# Reshaping a minibinder against a TNT domain-containing protein

The target is a TNT domain-containing protein from Actinomycetes: MSDRRRLLAALSGTALAGTLLAGPAYAAPQAQGDDRERIPAAAPQTAGATKAADLRAKLCTGSLDPKNPQLGPAANTLPGPAQKPVGPLLSGYDRTGGLKPDKFLSKYWTGKPNWNYPPNDGFATRGGKLDKNKTTLKAGQKLDRFGHEGGSFLAPAGARYSQRALPPDSLQTIDDKYPCNYHVYTVAKPFTVWQGGIAAWFEQPGGGQQILLDPALVPDAPKPKLSVGWLVDKGYLKRADTLAK

The starting design is a 71-residue minibinder: MTVEDYEKLLDELKPEPETKRAFKLFAKALAKLSDEEAKEKFKKLKESGDLYESAYELVKEIQIELARKKQ

Backbone model:
Amino acid sequence: MSDRRRLLAALSGTALAGTLLAGPAYAAPQAQGDDRERIPAAAPQTAGATKAADLRAKLCTGSLDPKNPQLGPAANTLPGPAQKPVGPLLSGYDRTGGLKPDKFLSKYWTGKPNWNYPPNDGFATRGGKLDKNKTTLKAGQKLDRFGHEGGSFLAPAGARYSQRALPPDSLQTIDDKYPCNYHVYTVAKPFTVWQGGIAAWFEQPGGGQQILLDPALVPDAPKPKLSVGWLVDKGYLKRADTLAK
Amino acid sequence: MTVEDYEKLLDELKPEPETKRAFKLFAKALAKLSDEEAKEKFKKLKESGDLYESAYELVKEIQIELARKKQ
Repeated sequence: MSDRRRLLAALSGTALAGTLLAGPAYAAPQAQGDDRERIPAAAPQTAGATKAADLRAKLCTGSLDPKNPQLGPAANTLPGPAQKPVGPLLSGYDRTGGLKPDKFLSKYWTGKPNWNYPPNDGFATRGGKLDKNKTTLKAGQKLDRFGHEGGSFLAPAGARYSQRALPPDSLQTIDDKYPCNYHVYTVAKPFTVWQGGIAAWFEQPGGGQQILLDPALVPDAPKPKLSVGWLVDKGYLKRADTLAK
Repeated sequence: MTVEDYEKLLDELKPEPETKRAFKLFAKALAKLSDEEAKEKFKKLKESGDLYESAYELVKEIQIELARKKQ
């Protein structure tokens, strides 16, 4: 979830999408899970996996393509398939979904320097109805996020990266404390969010669940945007160790 | 300029507590740039409209640019 780029689309799209009622039943928009599941995630990375153990503190760094840094970190810096917590979450992930890089960029990177973000803040539709519901999170629930704490999206912990329909650069490490920009939280006090299914986008199948923070749903929340960092500071979320013990 | 010098300059923007955490990371990134390069990033931050998110995005930008120069 690249909140910086989704934030721009979210302000416009969320207001419109939130007022629509469902029409006739509609099948989930997911169409590509089968194709993506056949693409071996680990095979092109085996040489990089040998070096990855020596580069653990520098996971998800550099550029796959220095001319197109939005394509995310260098392939040889991605964690190996068994390298927790992030490696298993990259199972089945192909960052361009089988498209050549120029085709991927022509489809998703036409509004430079921003991605072409999905409609409806990335929430799926089901039977013509937006799958976006008010949900009160309970103390003890685990959430995670690929993104810095200035953002407004979370997920129930443990979904594969491809199920989140995120662009490739959401994996970029920006703080060594959080390799691959991966964060885990535990809910400490209940609060209300929008939660729903994730539409396919960025050549990824989606199909996971996302949580969108809304300042209107939390007492005294800052406007116009509620961030993960604010929720931590106010005791709604507690940071968890993102490195396996 | 040092990390501490940049932290002092950023504190003049009177950041909220969560923004101060992003600013600590941004100051470390700025200290790795030339003074001219850092000035441009600081200007981008001030013009952004969202200091908190922009500080993190600029850290990402700086780290990518530094990695590119080493390659």

The site consists mostly of target loops, which the binder meets with helices 2 and 4. Helix 4 lies across the target's His148, Glu149, Gly150 and Ile174, reaching Lys225 at one end and Pro69 at the other. Helix 2 faces the target's Asp175 and Asp233.

Every structure and every effect on binding here is computed from a model of the complex, and none is measured. Each round alters the parent, the best design so far, and is compared with it.

## Round 1: L25V

Binder Leu25, in helix 2, rests against target Asp175. Can we order L25V without worrying about losing binding?

Yes, predicted binding holds steady. Val25 keeps that contact, and a shifted pose brings binder Glu53 against target Lys225 and binder Ala67 against target Pro69. A smaller aliphatic side chain seems sufficient but no better, so the starting design remains the parent.

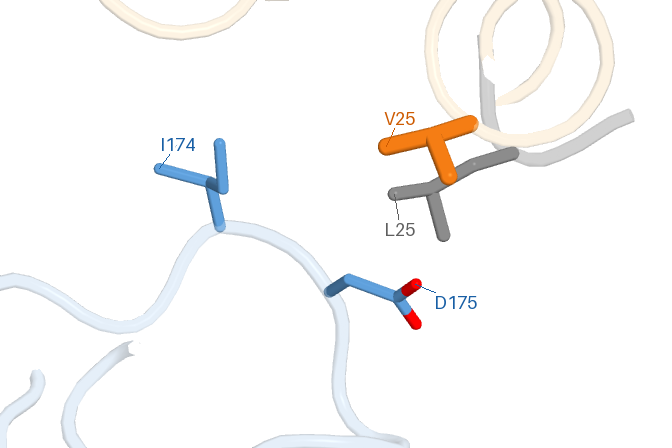
L25V beside target Ile174 and Asp175, with the old side chain gray, the new one orange and target residues blue. The close-ups each come from a single predicted structure, whose polar contacts are dashed; the text follows the consensus of the predictions, so the two can differ.

## Round 2: D50Y+I64S+R68W

The binder's loop residue Asp50 grazes target Lys225. In helix 4, Ile64 sits on target Pro69, while Arg68 brushes target Pro66 and Pro69. How does D50Y+I64S+R68W affect the thermodynamic favorability of binding?

It is predicted to go down, and the parent stays. Tyr50 settles against target Pro224, but Ser64 hardly reaches Pro69, and Trp68 only skims target Pro66 and Lys67. Lost hydrophobic packing at position 64 may be responsible, though that replacement is not isolated.

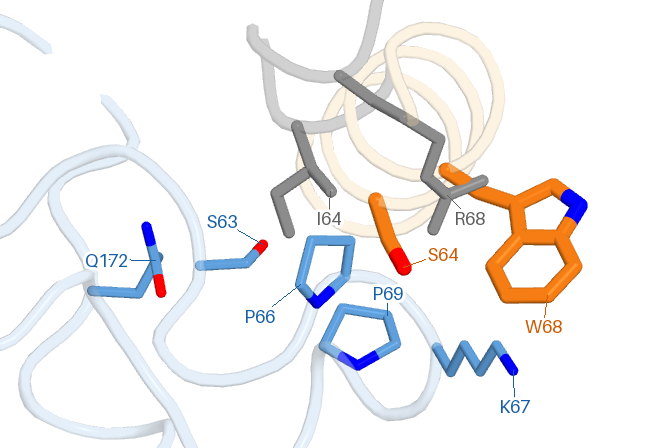
I64S+R68W with target Pro66, Lys67 and Pro69.

## Round 3: E57Q

Binder Glu57, in helix 4, hydrogen-bonds to target His148. True or false: E57Q makes this a weaker binder?

True, it is predicted to become far weaker, and we discard it. Gln57 has no lasting partner, and the binder adopts a different pose. Glutamine has a similar size and can still hydrogen-bond, so the histidine may need the charged carboxylate, a stronger acceptor.

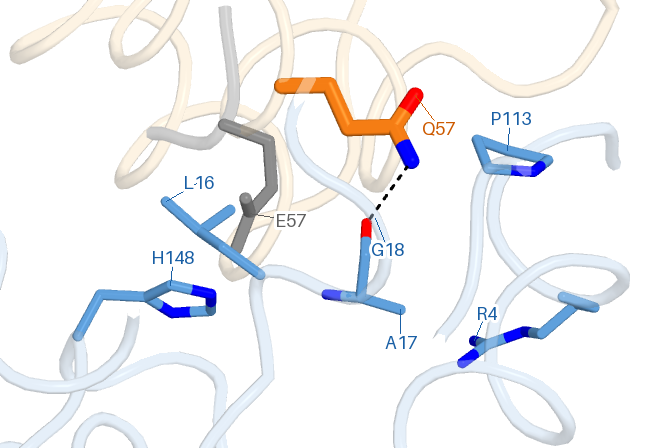
E57Q with target His148, Arg4 and Leu16.

## Round 4: L25H

Back at binder Leu25, next to target Asp175, could you tell me whether L25H is likely to hurt the interaction?

Yes, the prediction is that it hurts badly, so Leu25 stays. The binder can no longer be placed reliably, leaving no contacts to interpret. A rigid, polar ring plausibly fits poorly where leucine and valine are accepted.

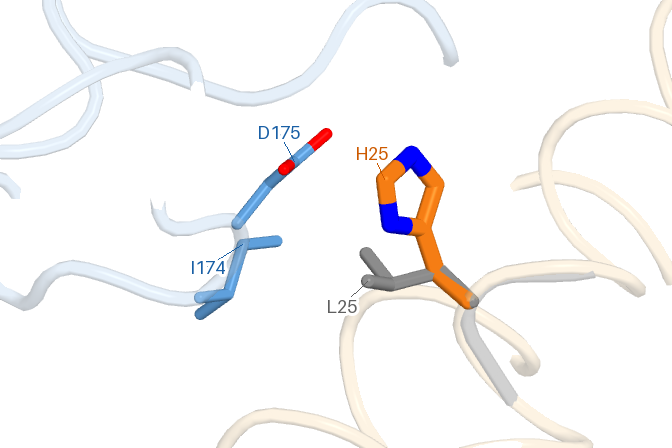
L25H laid onto the parent's pose, beside target Ile174 and Asp175.

## Round 5: D50L+Y56S+E57I

Binder Asp50 brushes target Lys225, Tyr56 in helix 4 covers target His148, Gly150 and Ile174, and binder Glu57 bonds to that histidine. Would D50L+Y56S+E57I be a step backward?

Yes, modelled binding worsens sharply, and we keep the parent. No dependable pose emerges. Serine cannot cover the surface a tyrosine does, and isoleucine's side chain cannot hydrogen-bond, so the hold on target His148 probably suffers, although we cannot apportion the blame.

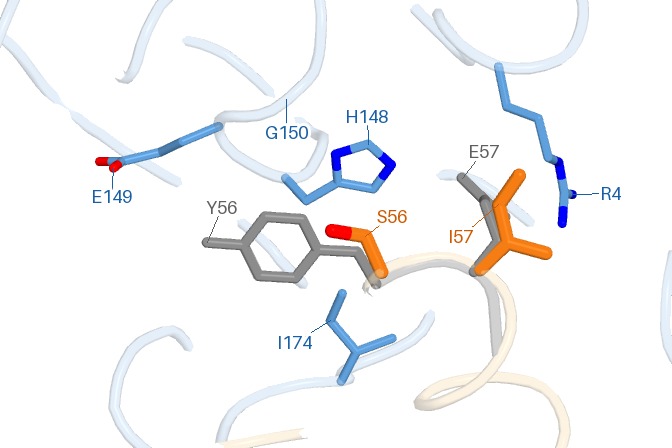
Y56S+E57I laid onto the parent's pose, with target His148, Gly150 and Ile174.

## Round 6: L25M+E57Q+R68P

The binder's Leu25 meets target Asp175, its Glu57 bonds to target His148, and its Arg68 skims target Pro66 and Pro69. Can we order L25M+E57Q+R68P without fear of losing binding?

No, predicted binding drops steeply, and the parent stands. Met25 moves onto target Ile174, Gln57 lies against target Ala15 and Leu16, and Pro68 holds no contact. Binder Glu18 gains a hydrogen bond to target Ser227, while binder Tyr52 leaves that serine and moves its bond from the backbone of target Glu149 to that of Gly150. E57Q, costly on its own, could explain the loss, and proline may also disturb helix 4.

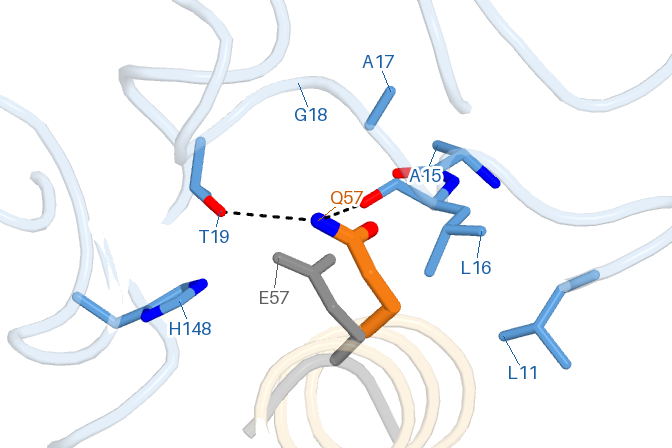
E57Q with target Ala15, Leu16 and His148.

## Round 7: L25F+K60G

Binder Leu25 touches target Asp175, while Lys60 in helix 4 lies against target Ile174 and forms a salt bridge with target Asp169. What does L25F+K60G do to the favorability of binding?

It falls a long way in the prediction, so neither replacement is kept. The pose is too uncertain to read. Glycine gives up the lysine's contacts and tends to loosen helices, while phenylalanine adds bulk at position 25; either could matter.

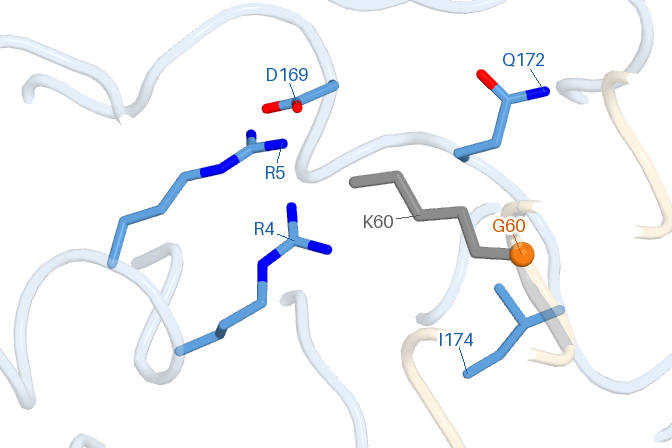
K60G laid onto the parent's pose, near target Asp169, Gln172 and Ile174.

## Round 8: E18V+Y56L

Binder Glu18, in helix 2, sits near the like charge of target Asp233, and binder Tyr56 spans target His148, Gly150 and Ile174. True or false: E18V+Y56L weakens binding?

True, computed binding is much weaker, and the parent remains. Val18 meets target Gly229, but Leu56 retains only His148, and binder Tyr52 slips off target Ser227. Losing the broad aromatic face may outweigh any relief of charge repulsion, though valine could also be a poor fit.

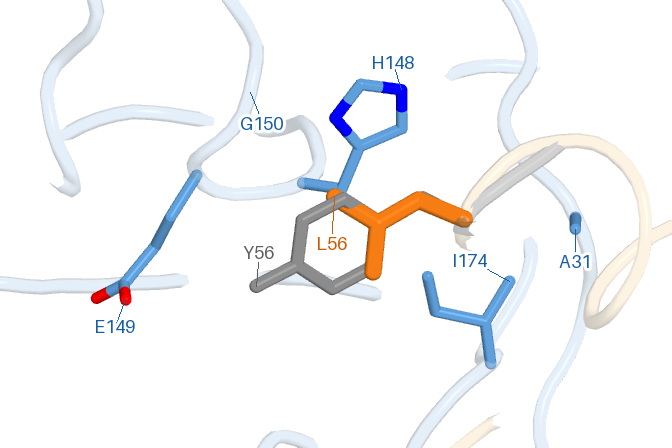
Y56L with target His148, Gly150 and Ile174, the parent laid onto the new pose.

## Round 9: L25F

Could you say whether L25F alone, at the binder's contact with target Asp175, is likely to hurt the interaction?

Yes, it is expected to hurt greatly, and we again keep leucine. No trustworthy pose is found. This replacement is enough for a loss like that of round 7, leaving the cost of K60G unknown. Together with histidine and valine, it suggests that this position accommodates aliphatic side chains but has little room for rings.

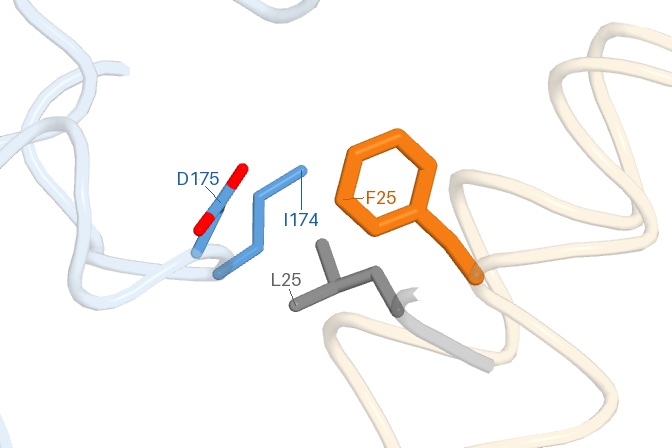
L25F beside target Ile174 and Asp175.

## Round 10: K20Q+Y52E+A55V

Binder Tyr52, in helix 4, hydrogen-bonds to the backbone of target Glu149 and lies against that residue, Gly150 and Ser227. Binder Lys20 and Ala55 have no regular target partners. Would K20Q+Y52E+A55V be a step backward?

No, the prediction is more like standing still, and the parent is unchanged. Glu52 stays on Gly150 and hydrogen-bonds to Ser227, while binder Arg21 gains a bond to the backbone of target Gly229. These polar contacts may make up for the missing ring.

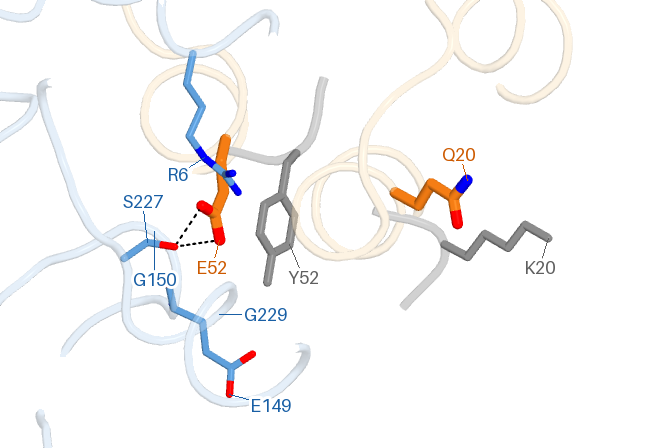
K20Q+Y52E with target Glu149, Gly150, Ser227 and Gly229.

## Round 11: K20Q+Y52P+Q63R

The binder's Lys20 is free of the target, its Tyr52 engages target Glu149, Gly150 and Ser227, and its Gln63, in helix 4, leans on target Ile174. Can we safely order K20Q+Y52P+Q63R?

No, binding is predicted to drop severely, so we pass. The model finds no convincing placement. Since K20Q and the loss of tyrosine are tolerated in round 10, suspicion falls on proline, which constrains the backbone and offers no polar side chain, or on arginine beside the hydrophobic Ile174.

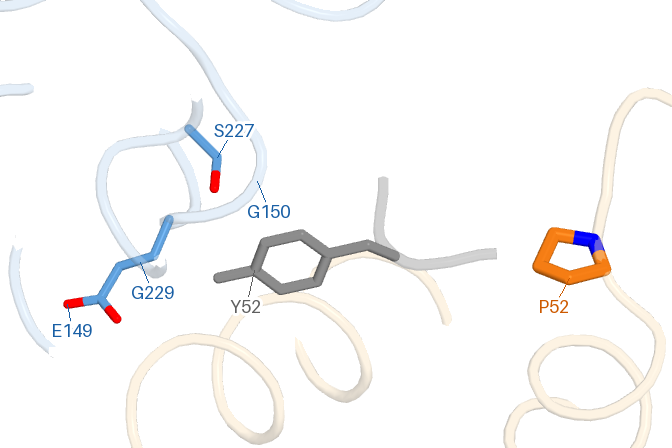
Y52P laid onto the parent's pose, with target Glu149, Gly150 and Ser227.

## Round 12: E16A

Binder Glu16 lies in the loop before helix 2, without a stable target contact. How is the favorability of binding affected by E16A?

It goes up in the prediction, and this design becomes the parent. The pose shifts, but Ala16 has no partner either, so its contacts do not explain the gain. Shedding negative charge might ease the approach to the site's acidic residues.

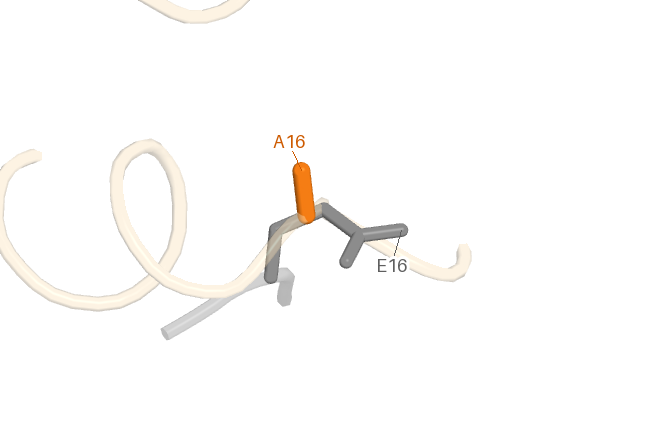
E16A, with no target residue close enough to be drawn.

## Round 13: E18Y+T19I+L51K

Binder Glu18 now rests on target Trp230 and makes a backbone hydrogen bond to target Asp233, whose like charge is still close. Binder Thr19 and Leu51 make no persistent target contact. True or false: E18Y+T19I+L51K gives a weaker binder?

False, it is predicted to be far stronger, and all three replacements enter the parent. Tyr18 lies across target Gly229, Trp230 and Asp233, while Ile19 and Lys51 remain unengaged. Binder Arg21 moves its salt bridge from target Asp233 to Asp175, meets target Lys177 and escapes the like charge of target Arg239. Binder Arg68 settles on target Pro69. Exchanging repulsion for aromatic packing is the likeliest explanation, but E18Y is not tested alone.

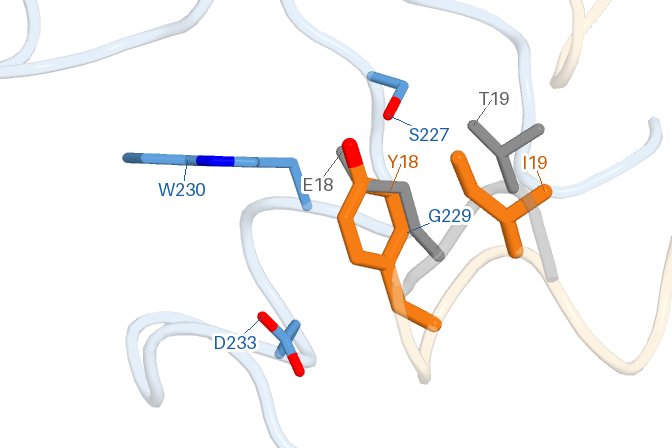
E18Y+T19I with target Gly229, Trp230 and Asp233.

## Round 14: D50T+K60T

In this parent, binder Asp50 grazes target Lys225, and binder Lys60 has no steady partner. Could you tell me whether D50T+K60T is likely to hurt?

Yes, modelled binding suffers, and we leave both behind. Thr50 loses touch with the target, and Thr60 only brushes target Ile174. Such faint contacts explain little; lost attraction to Lys225 or threonine's low helix propensity may contribute.

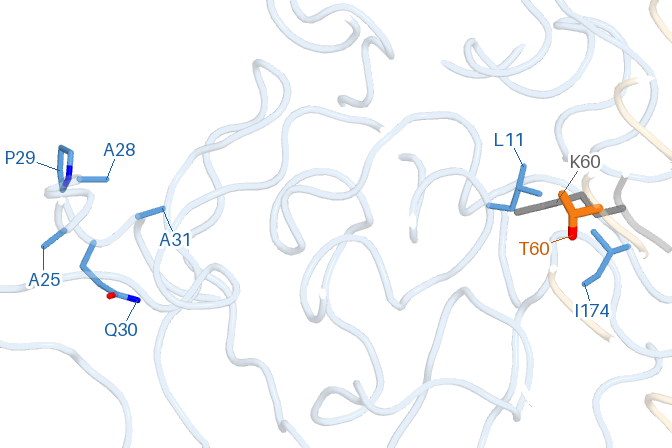
K60T with target Ile174, Ala28 and Pro29.

## Round 15: K32E

Binder Lys32, in helix 2, makes no consistent contact with the target. Would K32E be a step backward?

No, predicted binding stays about where it is, and so does the parent. Glu32 is likewise unengaged, although the pose shifts and binder Arg68 comes off target Pro69. Neither this charge nor that peripheral contact appears important.

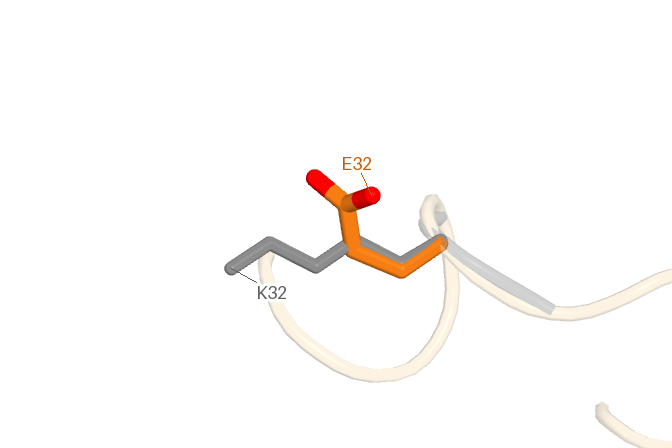
K32E, with the parent laid onto the new pose and no target residue near enough to draw.

## Round 16: Y18I+Q63Y

Binder Tyr18 covers target Gly229, Trp230 and Asp233, while binder Gln63 lightly touches target Thr173 and Ile174. Can we order Y18I+Q63Y without worrying about binding?

No, a large drop is predicted, and the parent stays. No reliable pose survives. Isoleucine probably cannot replace the flat ring against the target helix, which fits our reading of round 13, but added bulk at position 63 could also be responsible.

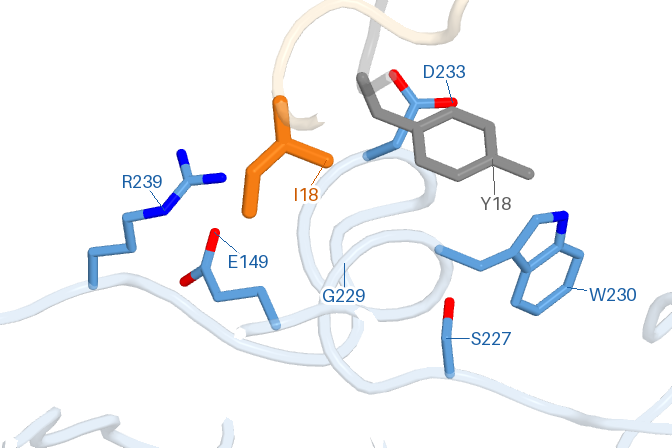
Y18I laid onto the parent's pose, with target Gly229, Trp230 and Asp233.

## Round 17: P17F+Y52E

Binder Pro17, at the start of helix 2, has no firm target contact. Binder Tyr52 bonds to the backbone of target Glu149 and also touches target Gly150, Ser227 and Gly229. How does P17F+Y52E affect the favorability of binding?

It is computed to rise, and both replacements are kept. Phe17 just reaches target Asp233, while Glu52 sits on Gly150 and hydrogen-bonds to Ser227. Binder Arg21 leaves target Asp175 and Lys177 for a salt bridge with target Glu149 and a hydrogen bond to target Tyr178, despite nearing target Arg239 again. That rearrangement may supply the gain. Y52E also appears in the neutral round 10, so neither replacement can claim sole credit.

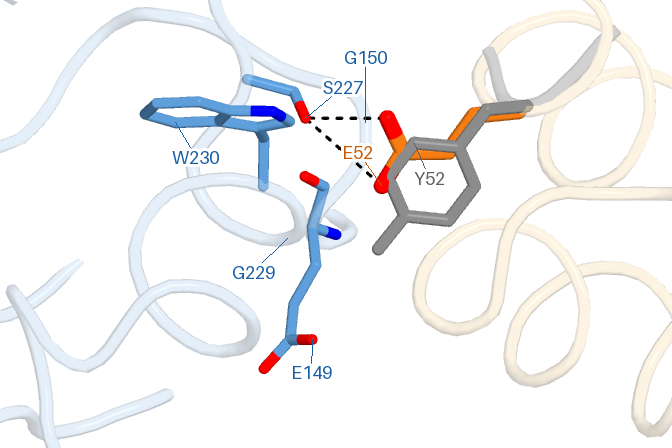
Y52E with target Glu149, Gly150 and Ser227.

## What this target wants from a binder

The best design overall comes from round 17 and carries E16A+P17F+E18Y+T19I+L51K+Y52E: MTVEDYEKLLDELKPAFYIKRAFKLFAKALAKLSDEEAKEKFKKLKESGDKEESAYELVKEIQIELARKKQ

It is predicted to bind far better than the starting design, and its interface is modelled with confidence.

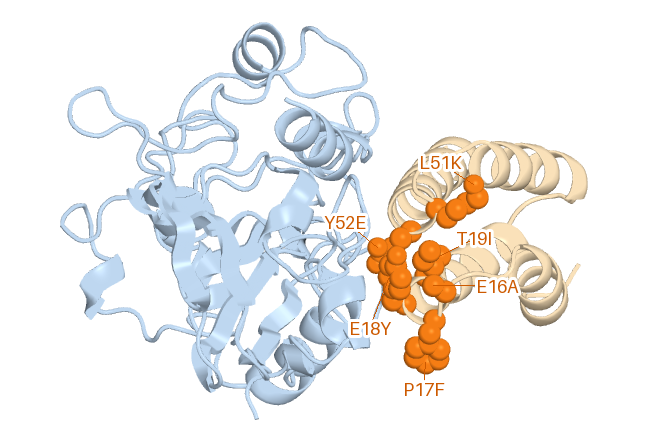
The whole final complex, with the target pale blue, the binder pale orange and side chains that differ from the start as orange spheres.

On helix 2, the predictions favor tyrosine at position 18 against target Gly229, Trp230 and Asp233, and a modest aliphatic side chain, leucine or valine, at 25. Binder Arg21 pairs with an acidic target residue, finally Glu149. In the preceding loop, alanine is preferred to glutamate at 16.

On helix 4, they favor aromatic Tyr56 and the carboxylate of Glu57 around target His148. Position 52 accepts tyrosine or glutamate, both able to touch target Gly150 and hydrogen-bond nearby. In the final model, binder Asp50 and Glu53 form salt bridges with target Lys225, binder Lys60 and Gln63 lie against target Ile174, and the binder's hydrophobic Ile64 covers target Pro69.

The clearest predicted hazards are rings at binder position 25 and neutralizing Glu57 to glutamine. Evidence from combined replacements also argues, less firmly, against shrinking binder Tyr18, Tyr56 or Ile64, giving up Asp50 and Lys60 together, or putting proline into helix 4.